# Antibody Fv design against ethanolamine-phosphate cytidylyltransferase

The target was ethanolamine-phosphate cytidylyltransferase, possibly a single domain of it.

Target sequence: MKTGITFSPFNHLHAGYVKMLEEAKKQCDYLIVGLQTNPHTDQNYKGLASQSLVERYIQLKACKYVDEIVPYITEQDLEDIMRSYQIDVRIIGEEYKGKDFTAKGYCLEKGIDIYYNKTKYTTKN

The site centred on two stretches where a helix runs into a loop, Arg83 to Asp88 and Gly105 to Ile112, with the strand residues Thr3 and Asp113 alongside.

Starting Fv: VH: QVQLVQSGAEVKKPGASVKVSCKASGYDFDERAINWVRQAPGQGLEWMGWIYPGNGKTNYAQKVQGRVTMTADTSTSTAYMDLRSLRSDDTAVYYCARRGVERGNSGLGVWGQGTTVTVSS VL: DIVMTQTPLSLSVTPGQPASISCKSSQSLQYINGINSLYWYLQKPGQPPQLLIYKASNRASGVPDRFSGSGSGTDFTLKISRVEAEDVGIYYCMQDFHEPRTFGQGTKVEIK

The two are predicted to dock like this:
């Protein structure tokens, strides 16, 4: 069994997010989603009102590609999640290719694969 | 087929250095850490550290910290372990190893054939 | 460092009979998602170690189904349902829960 993880606020679970989750699920047998509980920077995306945490959770829980949801607030919470679960693949957007990101060092230390999610979803997150 | 092939046996005097090579084939060398494990005669296995060839990052076991340097040459797909200030208790077979090929196998599943290093006066 | 303790240290088995090896860790190897970071190796005479079992219970590719791993937390077992002559060697458990990776002392398996 291969366990994957990906992190995002997942505000307004539109088709673009679903396609990104589909790609992520292809990289593993069990997909954990880290749900950012403070989507402050995403609240005004395209004039859409921000969804509550509960709304985003309910939508993610209904998505067939998502096997488990773990909420987090801070980058330290993200690091703690990465260390507490046995993870085989970290899925992150391709815009991070060649860049640093939270817990990248831990992935290298433990031999956790990093998959750069290729699904293009311009302006819609 | 994933394969690790190591350099030949070495005989050294105390105080010298040794550099063991590990040539990888059958996979993208940059994407997997190479671990080094040694085994003294008649003894168990001792992990020494790893190198990630993609960016050169290393982590060394505390017992060999300060005496070991692990490097990788991505153009030749070869990892190196350089152990300095050799002592008689560094006499061992030195192995390179990487993770298994199976989905989700993070164990040391692919091993080189081993390199015998003998340190004697 | 996590200390790995194997019992027995030596085992003499009649061909075709079962064998069982215990490995105990000084602390839990289990992650929140129930995965145990415990591995089993066989080192045949004159050969490098060969991975048999990963994540406590998964057989590596090419490993015969007579080998099985079980256990969780701090207590783990490797079983060989019918020992064959090719199974002779030293068996090691290893943990990869915390660095440094550490191995048990080894269990020598012989045919009597």
């Amino acid at each position: 069994m291969k366990t994957g993880i990906t992190f995002s606020p997942f505000n307004h679970l539109h088709a673009g997010y679903v396609k990104m989750l589909e790609e992520a699920k292809k990289q593993c047998d069990y997909l954990i989603v880290g749900l950012q509980t403070n989507p402050h920077t995403d609240q005004n995306y395209k004039g859409l009102a921000s969804q509550s945490l509960v709304e985003r959770y309910i939508q993610l829980k209904a998505c067939k590609y998502v096997d488990e949801i773990v909420p987090y607030i801070t980058e330290q919470d993200l690091e703690d999640i990465m260390r507490s679960y046995q993870i085989d693949v970290r899925i992150i957007g391709e815009e991070y290719k060649g860049k640093d990101f939270t817990a990248k060092g831990y992935c290298l230390e433990k031999g956790i694969d990093i998959y750069y999610n290729k699904t293009k979803y311009t302006t819609k997150n | 087929q994933v394969q690790l092939v190591q350099s030949g046996a070495e005989v050294k005097k105390p105080g010298a250095s040794v550099k063991v090579s590990c040539k990888a084939s059958g996979y993208d060398f940059d994407e997997r850490a190479i671990n080094w494990v040694r085994q003294a005669p008649g003894q168990g296995l001792e992990w020494m550290g790893w190198i990630y060839p993609g960016n050169g990052k290393t982590n060394y076991a505390q017992k060999v910290q300060g005496r070991v340097t692990m490097t990788a040459d991505t153009s030749t797909s070869t990892a190196y372990m350089d152990l300095r200030s050799l002592r008689s208790d560094d006499t061992a077979v030195y192995y390179c190893a990487r993770r298994g090929v199976e989905r989700g196998n993070s164990g040391l599943g692919v091993w080189g054939q081993g390199t015998t290093v003998t340190v004697s006066s | 460092d996590i200390v790995m303790t194997q019992t027995p240290l030596s085992l003499s088995v009649t061909p075709g009979q079962p064998a069982s090896i215990s490995c105990k860790s000084s602390q839990s190897l289990q992650y929140i998602n129930g995965i145990n970071s415990l591995y089993w190796y066989l080192q045949k005479p004159g050969q490098p170690p060969q991975l048999l079992i990963y994540k406590a219970s998964n057989r590596a590719s090419g490993v015969p189904d007579r080998f099985s791993g079980s256990g969780s937390g701090t207590d783990f077992t490797l079983k060989i349902s019918r020992v064959e002559a090719e199974d002779v060697g030293i068996y090691y458990c290893m943990q990869d829960f915390h660095e440094p990776r550490t191995f048990g002392q080894g269990t020598k398996v012989e045919i009597k």

Binder residues carry H: for the heavy chain or L: for the light chain, and target residues have no prefix. Numbering is sequential along each chain, not by an antibody scheme. All structures and outcomes here were predicted by computation, and none was measured.

## The CDR3 loops

Round 1 made H:G104P in CDR-H3, and predicted affinity rose. Glycine had only grazed Asp88, whereas proline rested against both Asp88 and Asp113. Next door, H:Asn105 gained hydrogen bonds to the backbones of Ile87 and Gly111, and H:Arg99 settled against Gly111. Proline adds contact surface and restricts the backbone, so it may have held the loop in a shape suited to the site. This design became the current lead.

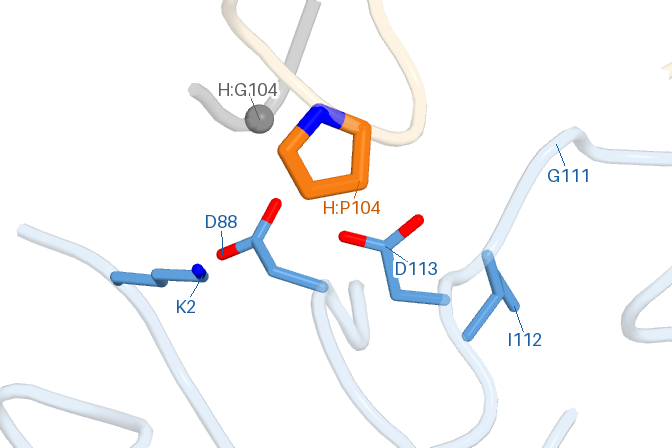
H:G104P near Lys2, Asp88, Gly111, Ile112 and Asp113, with the old binder laid onto the new pose, the old side chain gray, the new one orange and target residues blue. Only one of the repeated predictions is pictured each time, with dashes for its possible hydrogen bonds; the discussion ignores those that don't recur across predictions.

Round 2 tried L:E99Y in CDR-L3, which ranked lower than the current lead. The glutamate had lain against Glu109 despite their shared negative charge. Tyrosine kept that contact, removed the repulsion and added a hydrogen bond, while H:Arg99 lost its bond to the Gly111 backbone. That loss may have mattered, but the local contacts did not explain the result.

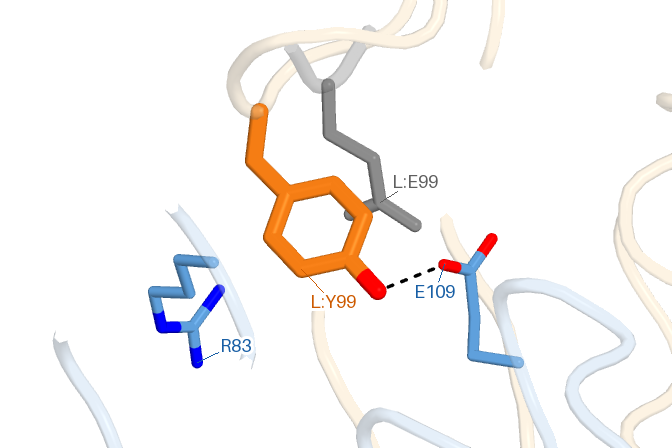
L:E99Y with target Arg83 and Glu109.

Round 3 introduced H:G100A in CDR-H3, and predicted affinity was essentially unchanged. Neither residue touched the target consistently. Elsewhere, hydrogen bonds appeared from H:Asn105 to Asp88 and from L:Tyr31 to Lys110, while the backbone bond between H:Asn105 and Gly111 disappeared. The edit was not kept.

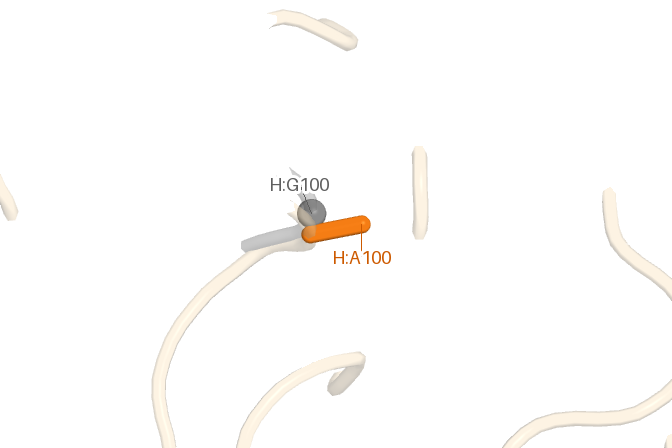
H:G100A, with no target residue near enough to be drawn.

## The heavy-chain side of the site

With H:Y52L in CDR-H2, round 4 improved the modelled interface. Tyrosine had touched Leu108, while leucine met both Leu108 and Gly105. A smaller, branched hydrophobic side chain may fit closer to this helix, where glycine leaves the surface open.

The surroundings shifted too. H:Ala33 came against Glu109, and H:Arg99 left Gly111 and Asp113 to form a salt bridge with Glu109 and a hydrogen bond to its backbone. The gain could have come from the leucine's fit, this rearrangement or both. The current lead now carried H:G104P and H:Y52L.

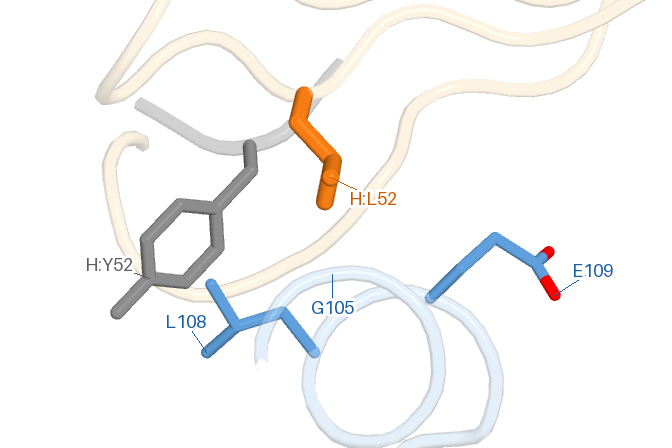
H:Y52L with target Gly105, Leu108 and Glu109.

In round 5, H:R32Y in CDR-H1 made predicted affinity fall. This arginine had paired with Asp113 in the starting design, but in the current lead it merely brushed Gly111. Tyrosine found no lasting contact, and H:Arg99 gave up its bonds to Glu109 and leaned on Gly111. Any cost was probably indirect, and the arginine stayed.

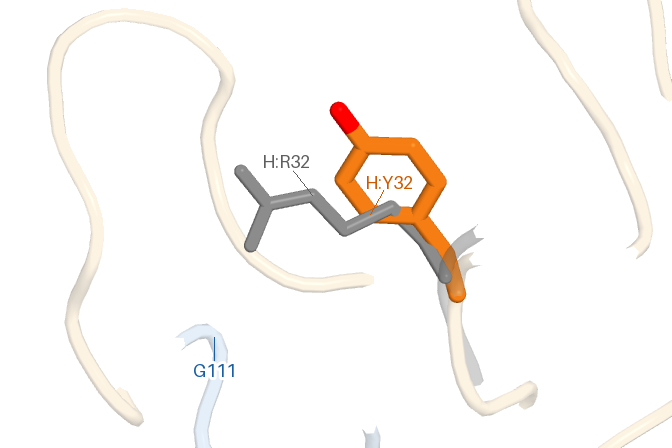
H:R32Y with target Gly111.

Round 6 tested H:N105E in CDR-H3, and the modelled interface deteriorated sharply. Asparagine had linked the two stretches of the site, its side chain bonding to the Ile87 backbone and its own backbone to that of Lys110. Glutamate held no stable contact, and a new touch between H:Arg103 and Asp113 did not compensate. Its side chain cannot donate a hydrogen bond as an amide can, and its charge was probably unwelcome near Asp88. The edit was dropped.

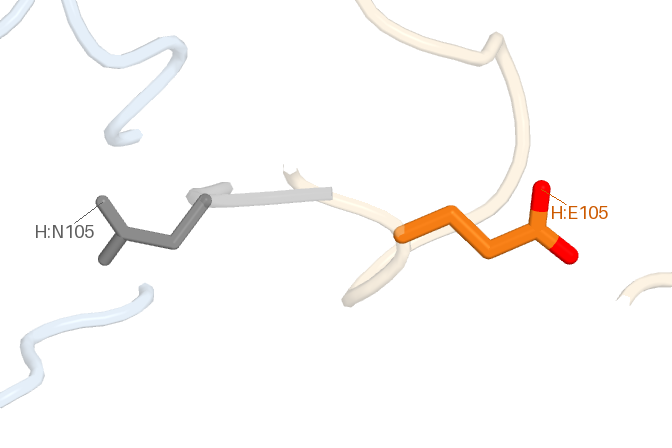
H:N105E, with the old binder laid onto the new pose and no target residue close enough to show.

## CDR-L1 along Ser84, Tyr85 and Gln86

Round 7 brought L:N33M, which ranked far lower than the current lead. Asparagine had nestled against Tyr85 and Gln86 and hydrogen-bonded to the Gln86 backbone. Methionine kept Tyr85 and reached Tyr30, but let go of Gln86. H:Arg99 also moved from Glu109 to Gly111, while H:Trp50 gained a bond to Glu109. The new hydrophobic contact appeared to be a poor substitute for a short amide bonded to the target's main chain.

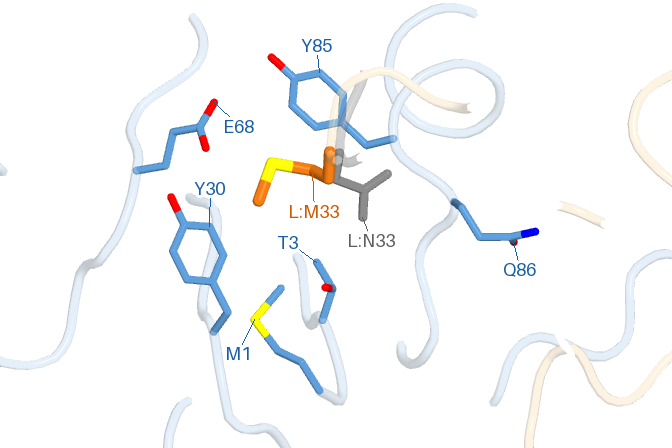
L:N33M with target residues including Tyr30, Glu68, Tyr85 and Gln86.

The edit in round 8 was L:Y31M, and predicted affinity fell steeply. Tyrosine had spread across Arg83, Ser84, Tyr85 and Gln86 and hydrogen-bonded to Lys110. Methionine retained Ser84 through Gln86 but lost Arg83 and Lys110, and H:Arg99 returned from Glu109 to Gly111 and Asp113. A broad ring tipped with a hydroxyl probably joined both stretches of the site in a way that a flexible thioether could not.

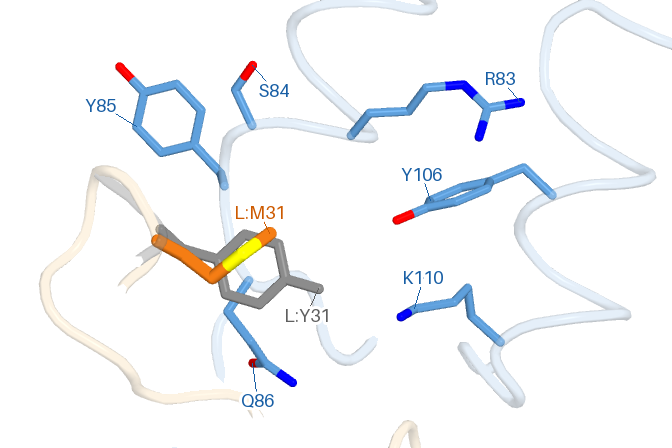
L:Y31M with target Arg83 to Gln86, Tyr106 and Lys110.

L:I35N, in round 9, ranked about level with the current lead. Isoleucine had rested on Gln86. Asparagine did the same and added a hydrogen bond to it, while H:Asn105 gained one to Asp88. Such bonds may do little more than replace bonds to water, which would account for the tie. The isoleucine was retained.

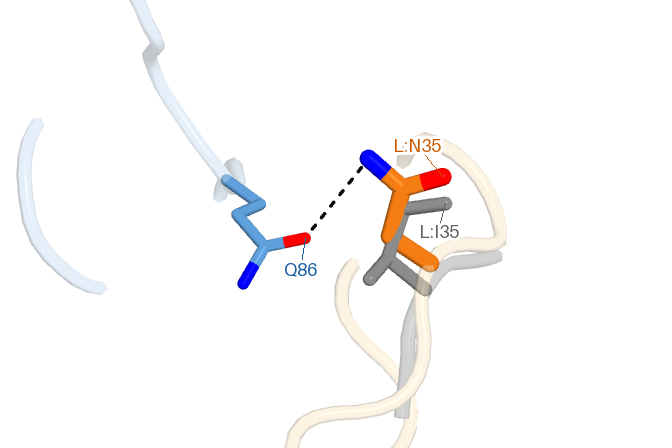
L:I35N with target Gln86.

Round 10 made L:S37F, and the design ranked far lower. Serine had made only glancing contact with Lys110. With phenylalanine, the complex could not be placed reliably, so there were no trustworthy contacts to compare. Crowding by the large ring was plausible but remained a guess.

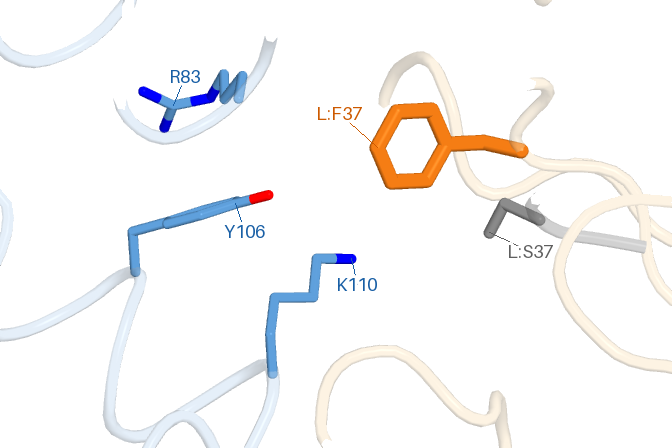
L:S37F with target Arg83, Tyr106 and Lys110.

In round 11, L:N33Y caused a large fall in predicted affinity. Tyrosine stayed against Tyr85 and reached Glu68, with which it formed a hydrogen bond, but the hold on Gln86 was gone. H:Arg99 and H:Trp50 shifted as in round 7. Both larger replacements thus traded Gln86 for a residue outside the site, suggesting that asparagine's short reach and its bond to the backbone were what counted. None of the CDR-L1 edits was carried forward.

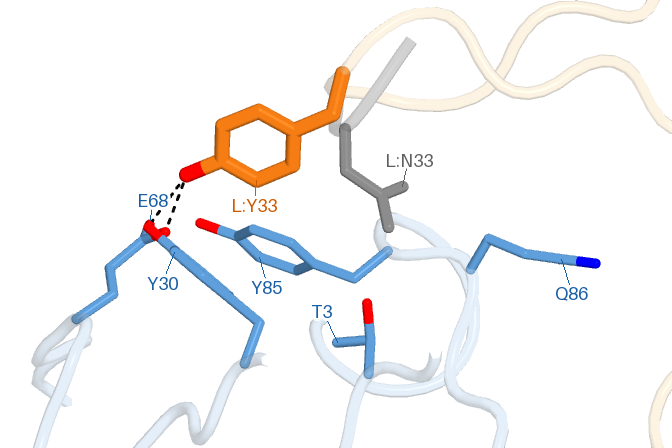
L:N33Y with target Thr3, Tyr30, Glu68, Tyr85 and Gln86.

## The heavy-chain loops around Gly111

Round 12 tried H:P104H, and the modelled interface deteriorated. Histidine preserved proline's contact with Asp88 and added a hydrogen bond to it. H:Arg99 swung from Glu109 to Gly111, and H:Arg103 touched Lys2. Since proline outranked both glycine and histidine, its constraint on the loop may have been worth more than a polar contact. It stayed in the current lead.

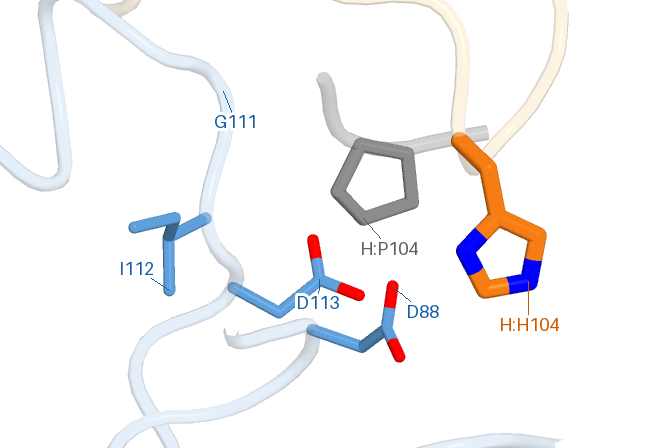
H:P104H with target Asp88, Gly111, Ile112 and Asp113.

With H:R32W in round 13, predicted affinity held roughly steady. Arginine's faint contact with Gly111 gave way to no consistent contact, as with tyrosine earlier, and the contacts did not clearly explain why the two aromatics fared differently. H:Arg99 lost its salt bridge with Glu109, along with its proximity to the like-charged Lys110, so that bridge alone seemed not to decide the ranking. The edit was not adopted.

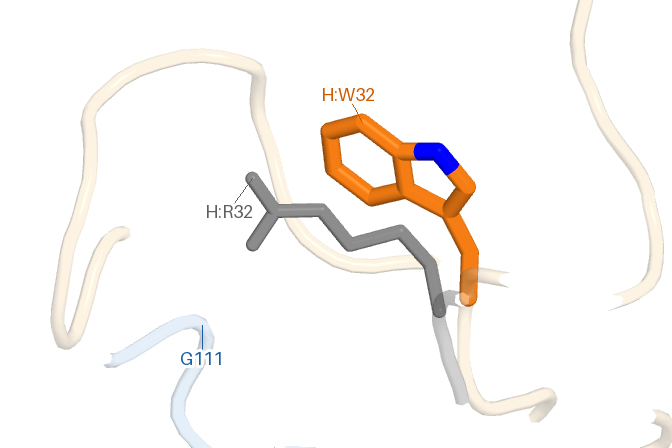
H:R32W with target Gly111.

Round 14 placed H:R99W in CDR-H3, and it ranked lower than the current lead. Arginine had engaged both the side chain and the backbone of Glu109, though it lay against the positive Lys110. Tryptophan instead covered Lys110 and Gly111 and bonded to the Lys110 backbone. H:Trp50 gained a bond to Glu109, but H:Pro104 left Asp88, and L:Asp96 came near the like-charged Glu109. Removing a positive charge among these acids may have outweighed the new contacts, and the arginine remained.

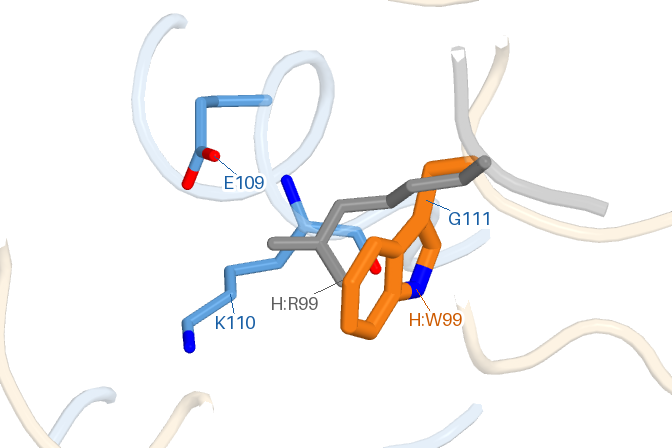
H:R99W with target Glu109, Lys110 and Gly111.

## The whole interface

The best design was the one from round 4, carrying H:G104P and H:Y52L. It ranked far higher than the start, and its interface was predicted with confidence.

Final Fv: VH: QVQLVQSGAEVKKPGASVKVSCKASGYDFDERAINWVRQAPGQGLEWMGWILPGNGKTNYAQKVQGRVTMTADTSTSTAYMDLRSLRSDDTAVYYCARRGVERPNSGLGVWGQGTTVTVSS VL: DIVMTQTPLSLSVTPGQPASISCKSSQSLQYINGINSLYWYLQKPGQPPQLLIYKASNRASGVPDRFSGSGSGTDFTLKISRVEAEDVGIYYCMQDFHEPRTFGQGTKVEIK

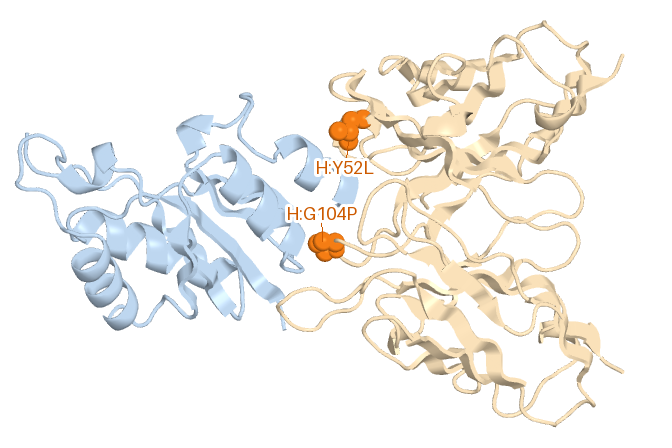
The final complex, with the target pale blue, the binder pale orange and side chains that differ from the start as orange spheres.

The predictions favored a binder that held both stretches of the site, often through the target's backbone. On the light chain, that meant a hydroxyl-bearing ring at L:Tyr31, reaching from Arg83 through Gln86 over to Lys110, and a short amide at L:Asn33 for the Gln86 backbone. L:Ile32 bonded to the Ser84 backbone, L:Asp96 paired with Lys110 and L:Arg101 with Glu109, though none of these was varied.

On the heavy chain, the predictions favored a compact hydrophobic side chain at H:Leu52 against Gly105 and Leu108, a rigid residue at H:Pro104 beside Asp88, a neutral amide at H:Asn105 for the Ile87 backbone, and a positive charge at H:Arg99 near Glu109.

They weighed most heavily against an acid in place of H:Asn105, methionine in place of L:Tyr31, longer side chains at L:Asn33 and, with less structural certainty, a bulky ring at L:Ser37. New hydrogen bonds from replacements for L:Glu99, L:Ile35 or H:Pro104 brought no predicted gain, so close fit and preserved backbone bonds appeared to matter more than added polar contacts.